Q: What is the target?

A: A DUF3846 domain-containing protein from Fictibacillus, possibly just one domain of it.

Q: Here is its sequence: MSELHVVMVMPEKKRPYITDIPNSTREFEQLVGGPVDILNFHQQYRLVCNIDEGYDLTYNKKKPSSTFFIVKYQGQFESLSEAEAEEVSHVLKLKLKKWK

And the starting 94-residue minibinder: SVKLKELRVGQELDITLANGKTFRVRIIAARGNNYVVRVTDLRTGKIFTIAVEVRPTDDAAFFGLEFLKSDSTNTQDIRDARYAALEFMRRLQQ

The two are predicted to dock like this:
Amino acid sequence: MSELHVVMVMPEKKRPYITDIPNSTREFEQLVGGPVDILNFHQQYRLVCNIDEGYDLTYNKKKPSSTFFIVKYQGQFESLSEAEAEEVSHVLKLKLKKWK
Amino acid sequence: SVKLKELRVGQELDITLANGKTFRVRIIAARGNNYVVRVTDLRTGKIFTIAVEVRPTDDAAFFGLEFLKSDSTNTQDIRDARYAALEFMRRLQQ
């Protein structure tokens, strides 16, 4: 099972952090706590969250209250490079100020 | 990454959710890994049109869903239609 280098946001963690996760739909579901949704985030980056929170973020701009992560997608899911993770973290910081 | 099945316009299933609601879901457009499905609530006749992008992971297909048209603004109706579309796509990709 390949691993993906992602930016993770968890409710119990103070800040977004970089980590590796399996490239697995089942593991994505376990991490986000339900059926998954995928949203455009920025450029080739996608936000993965549970389906209920994906709706609220899309239509109500409500910040997800459970785990979500940002991953690269270009025909398949790919790891973020160190530079891409920094870019994602920056964009995420700006978006987090806007949501709620 | 898993091999994605090519789905065809006209494929259709009736999907019953855990809450007991039944939806008829039909592929009405297909282009590459992008599909449009029509979701019909069989009790109310409400129709939802949803774009679906299919993506591979190492163990299963992964689905992105976006509403194109909805007969309802009710949040629960919209959530139920998304769940029906998701389950439909999961079954067809199995």

Where do they meet?

A: The site spans target loop residues Ser2, Asn23 and Phe77, strand residues Asp37 and Ile38, and helical stretches around Thr25 and Tyr55. All structures and binding effects here are computed, not measured.

Q: Suppose the first step changes binder aspartate 58 to glutamine and arginine 82 to methionine. What happens?

A: Predicted binding weakens greatly. Loop residue Asp58 originally hydrogen-bonds to target Ser2 and Asn23, and helical Arg82 pairs with target Asp37. The variant has no reliable placement, so blaming those bonds is an inference.

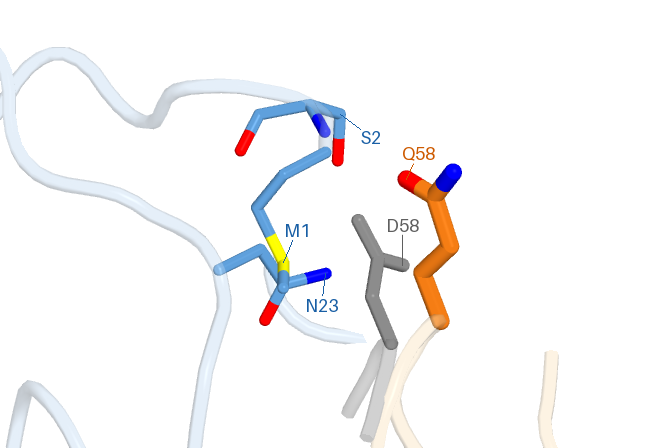
Aspartate 58 to glutamine, overlaid on the earlier pose, with the old side chain gray, the new orange, and target Met1, Ser2 and Asn23 blue. Throughout, dashed lines are the polar contacts of just the one model drawn; only those that persist from model to model count as bonds in the text.

Q: Is changing proline 56 to leucine, threonine 57 to serine and leucine 65 to phenylalanine likely to strengthen binding?

A: No, it is predicted to be far weaker, with no convincing complex. Serine lacks threonine's methyl group, which may help binder Thr57 nestle against target Phe28 and Phe77.

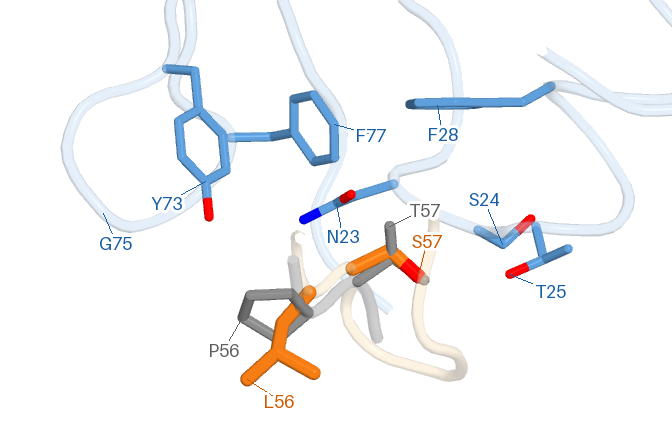
Threonine 57 to serine and proline 56 to leucine, near target Thr25, Phe28 and Phe77.

Q: What is the impact of aspartate 59 to methionine with alanine 60 to glycine?

A: Modelled binding drops sharply, and the placement is uncertain. Methionine cannot reproduce Asp59's hydrogen bonds to target Ser24 and the backbone of Thr25 and Arg26, while glycine may loosen the loop.

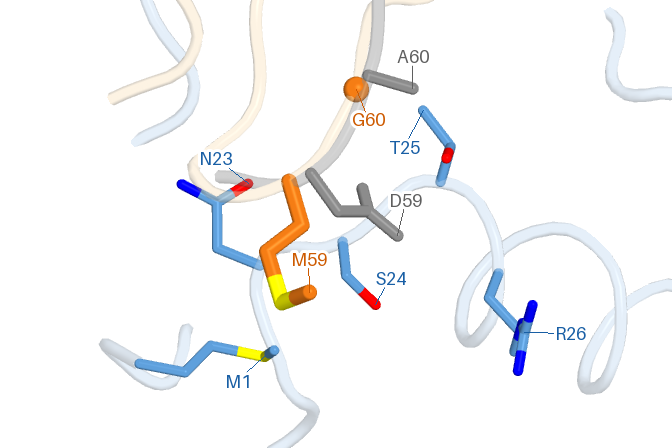
Aspartate 59 to methionine and alanine 60 to glycine, near target Ser24, Thr25 and Arg26.

Q: Imagine changing phenylalanine 67 to leucine and arginine 79 to lysine. How does affinity compare?

A: Predicted affinity is much higher, making this the current lead. On the binder's helix, position 79 switches its salt bridge from target Asp52 to Asp56 and adds contact with Tyr55. The backbones of binder strand residues Leu67 and Leu65 gain hydrogen bonds to target Tyr59 and Asp37, respectively. Either change could be responsible.

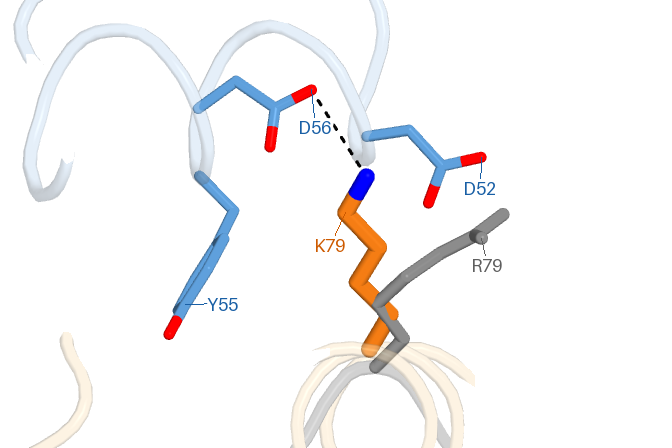
Arginine 79 to lysine, near target Asp52, Tyr55 and Asp56.

Q: Suppose the next step brings aspartate 58 to lysine, glycine 64 to alanine and tyrosine 83 to proline. What follows?

A: Binding is expected to weaken greatly, and no dependable arrangement emerges. Lysine reverses the charge at 58, and proline may distort the helix where Tyr83 meets target Pro35 and Ile51.

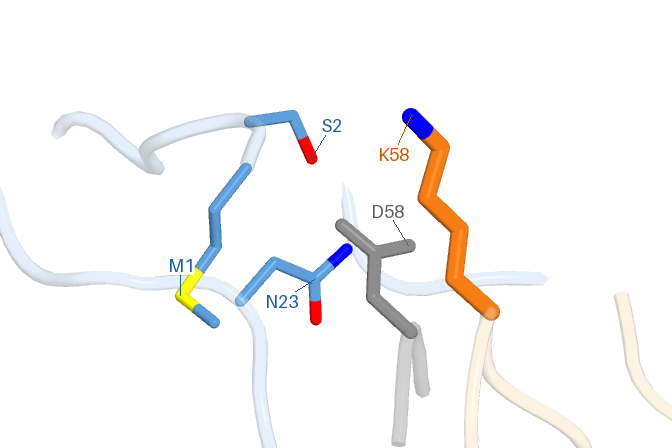
Aspartate 58 to lysine, near target Met1, Ser2 and Asn23.

Q: Are aspartate 58 to glutamate and tyrosine 83 to tryptophan likely to help?

A: No, computed binding is far weaker. Trp83 adds a hydrogen bond to target Asp52, but Glu58 loses the backbone pairing with target Asn23, and binder Thr57 loses contacts too. The longer acid may displace the loop.

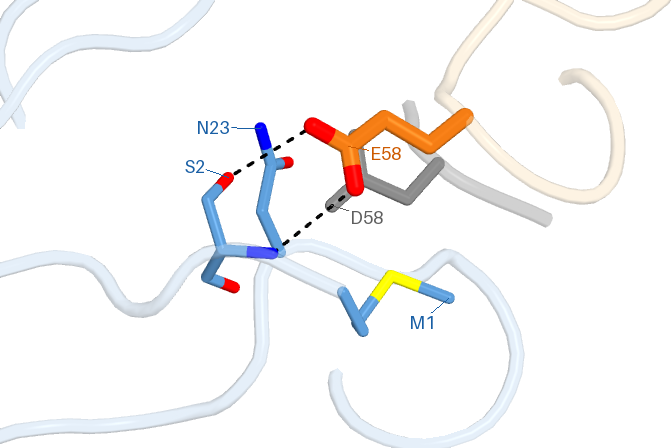
Aspartate 58 to glutamate, near target Met1, Ser2 and Asn23.

Q: What is the effect of phenylalanine 62 to tyrosine, leucine 67 to methionine and leucine 86 to phenylalanine?

A: Predicted strength falls steeply. Positions 67 and 86 keep their contacts, but strand residue Tyr62 leaves target Phe28, Val48 and Phe77 and hydrogen-bonds to Glu29. Its hydroxyl may suit that hydrophobic patch poorly.

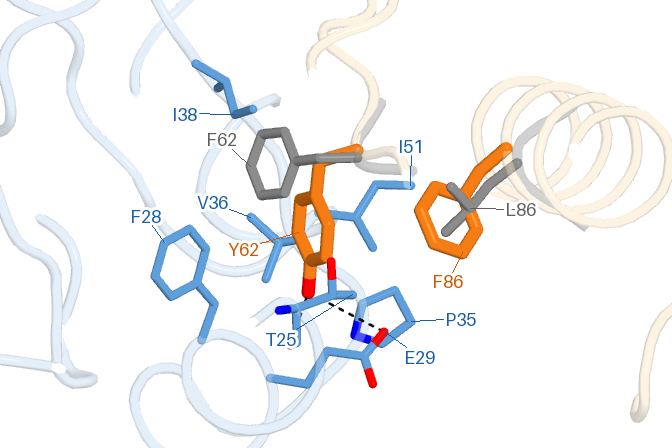
Phenylalanine 62 to tyrosine and leucine 86 to phenylalanine, near target Phe28, Glu29 and Pro35.

Q: Picture the current lead with aspartate 58 to tryptophan and isoleucine 78 to tyrosine. How does it compare?

A: Expected affinity is much lower, with no trustworthy pose. Tryptophan plausibly crowds the polar spot beside target Ser2, though replacing Ile78, which rests on target Tyr55, may also matter.

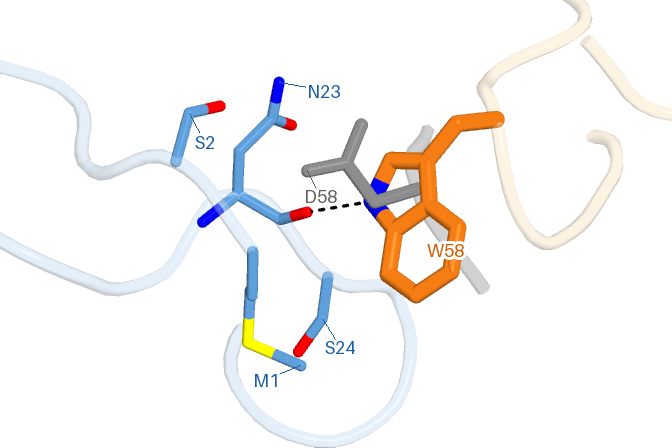
Aspartate 58 to tryptophan, near target Ser2, Asn23 and Ser24.

Q: What if the changes are serine 1 to asparagine and aspartate 58 to methionine?

A: Modelled binding weakens greatly. Binder Asn1 gains a hydrogen bond to target Gln76, but Met58 only grazes target Ser2 and Asn23. The new bond apparently cannot offset those lost.

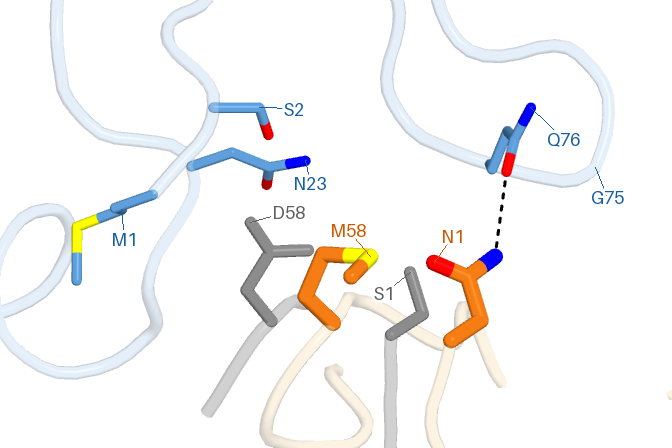
Aspartate 58 to methionine and serine 1 to asparagine, near target Ser2, Asn23 and Gln76.

Q: Are arginine 55 to glycine and leucine 67 to alanine likely to strengthen binding?

A: Yes, predicted binding improves, and this becomes the current lead. Strand position 55 gives up packing against target Ile38 and Phe77, but no longer holds a positive charge beside target Arg46, which may relieve repulsion. Ala67 keeps the backbone bond to target Tyr59.

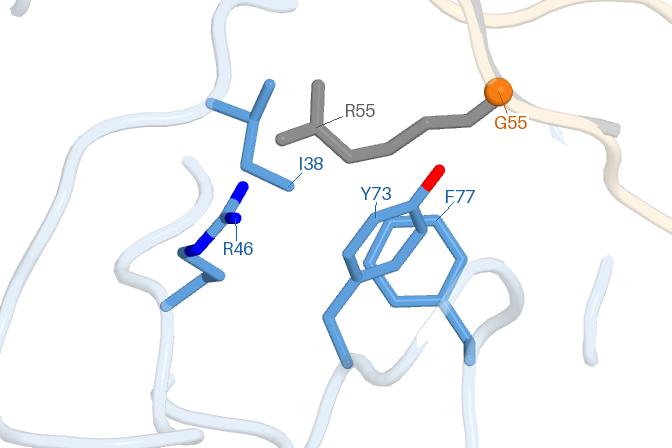
Arginine 55 to glycine, near target Ile38, Arg46, Tyr73 and Phe77.

Q: What is the impact of glutamate 53 to proline, aspartate 58 to proline and leucine 65 to phenylalanine?

A: Computed binding decreases sharply, leaving the pose unresolved. Proline has neither the charge for Glu53's salt bridge to target Arg46 nor the polar groups of Asp58. Phenylalanine may also fit poorly where Leu65 meets target Ile51.

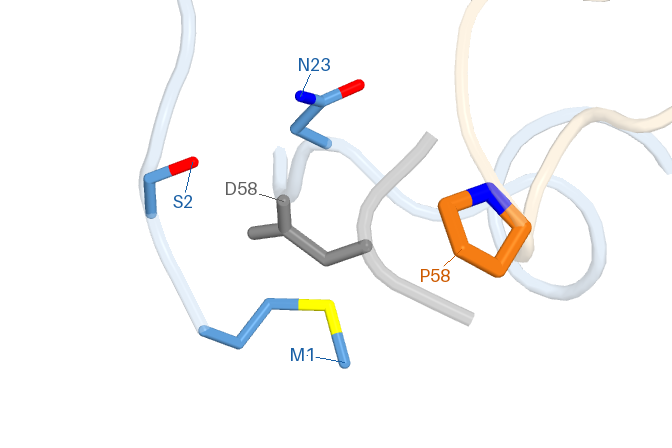
Aspartate 58 to proline, overlaid on the earlier pose, near target Ser2 and Asn23.

Q: Imagine only alanine 61 to glycine and glutamate 66 to aspartate. How does affinity compare?

A: It is predicted to be much lower. Both positions merely brush the target before and after. Binder Ala60 loses its backbone bond to target Thr25, perhaps through added flexibility, but the contacts hardly explain so large a drop.

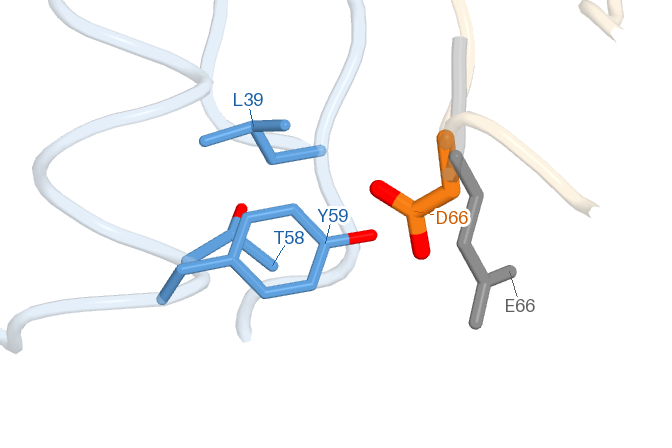
Glutamate 66 to aspartate, near target Leu39, Thr58 and Tyr59.

Q: Suppose a step combines threonine 57 to tyrosine, alanine 61 to serine and leucine 65 to glutamate. What happens?

A: Expected binding is far weaker, without a credible docking. Tyrosine may overfill Thr57's niche by target Thr25 and Phe28, and glutamate would put charge against hydrophobic target Ile51.

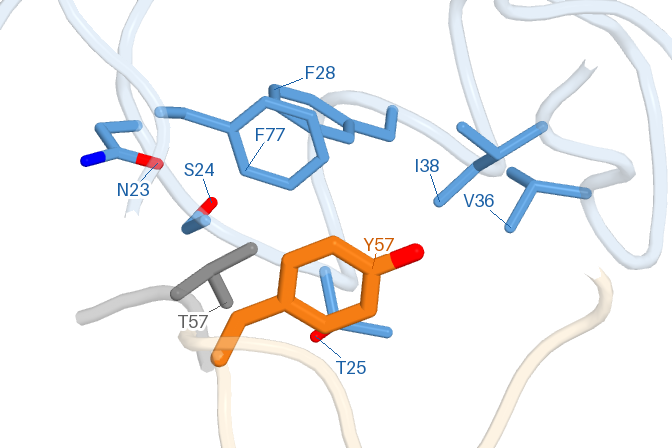
Threonine 57 to tyrosine, near target Thr25, Phe28 and Phe77.

Q: Are valine 54 to isoleucine, aspartate 58 to tyrosine and aspartate 59 to glutamine likely to help?

A: No, predicted binding is much worse, and its geometry unclear. Val54 only skims target Tyr73, so losing both hydrogen-bonding aspartates seems the likelier cause.

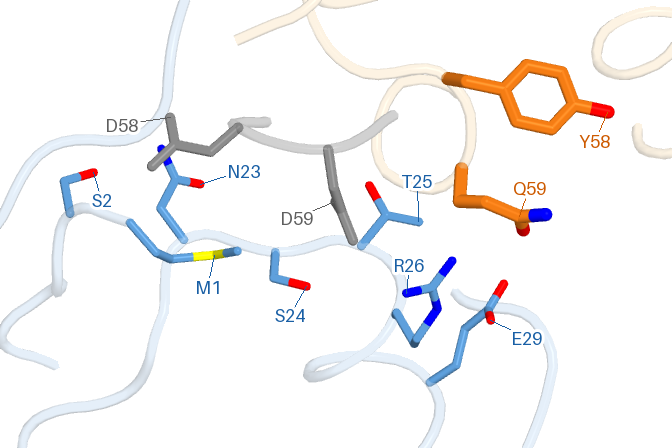
Aspartate 58 to tyrosine and aspartate 59 to glutamine, overlaid on the earlier pose, near target Ser2, Asn23 and Ser24.

Q: What is the effect of serine 1 to tyrosine with leucine 86 to tryptophan?

A: Modelled strength is about the same, so the current lead stays. Binder Tyr1 settles against target Gln76, while Trp86 covers target Pro35 and Ile51, as leucine does. The extra bulk brings no evident benefit.

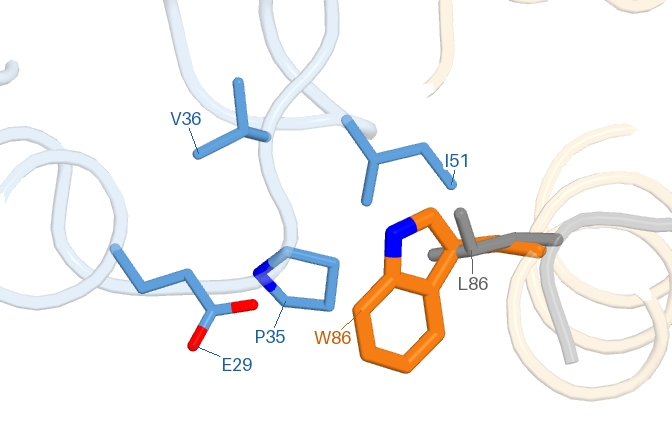
Leucine 86 to tryptophan, near target Pro35 and Ile51.

Q: Imagine phenylalanine 62 to tryptophan, alanine 67 to tyrosine and isoleucine 78 to methionine. How does that compare?

A: Predicted affinity is higher, and this becomes the current lead. Trp62 keeps target Ile38 and Phe77 and reaches Tyr73, while leaving others, including Phe28 and Val48. Tyr67 adds packing against target Tyr55 and Tyr59, and Met78 stays on Tyr55. The new aromatic contacts may help, though no change is isolated.

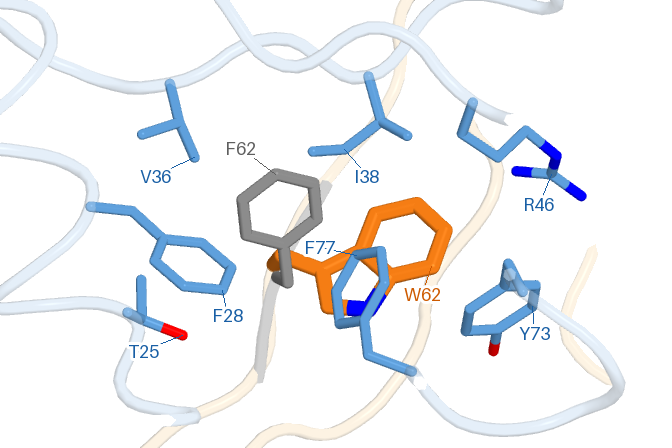
Phenylalanine 62 to tryptophan, near target Ile38, Tyr73 and Phe77.

Q: Which design ranks best overall?

A: That one, with far better predicted binding than the start and a confidently modelled interface. It carries Gly55, Trp62, Tyr67, Met78 and Lys79: SVKLKELRVGQELDITLANGKTFRVRIIAARGNNYVVRVTDLRTGKIFTIAVEVGPTDDAAWFGLEYLKSDSTNTQDMKDARYAALEFMRRLQQ

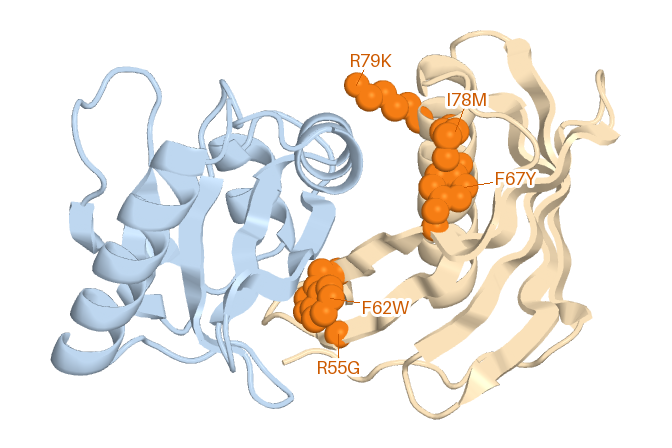
The final complex, with the target pale blue, the binder pale orange and side chains differing from the start as orange spheres.

Q: What does this target want from a binder?

A: The predictions favor a loop of short polar residues, Thr57, Asp58 and Asp59, hydrogen-bonding to target Ser2 and Asn23 through Arg26. On the following strand, they favor a largely nonpolar aromatic at 62 against target Ile38 and Phe77, leucine at 65 and tyrosine at 67. On the helix, they favor Lys79 and Arg82 opposite target Asp56 and Asp37, with hydrophobic or aromatic side chains at 78, 83 and 86 covering target Tyr55 and Ile51.

They disfavor replacing Asp58, even with glutamate, as well as tyrosine at 62, glycine at 60 or 61, new interface prolines and positive charge near target Arg46. Because every step combines changes, each single-position preference remains an inference.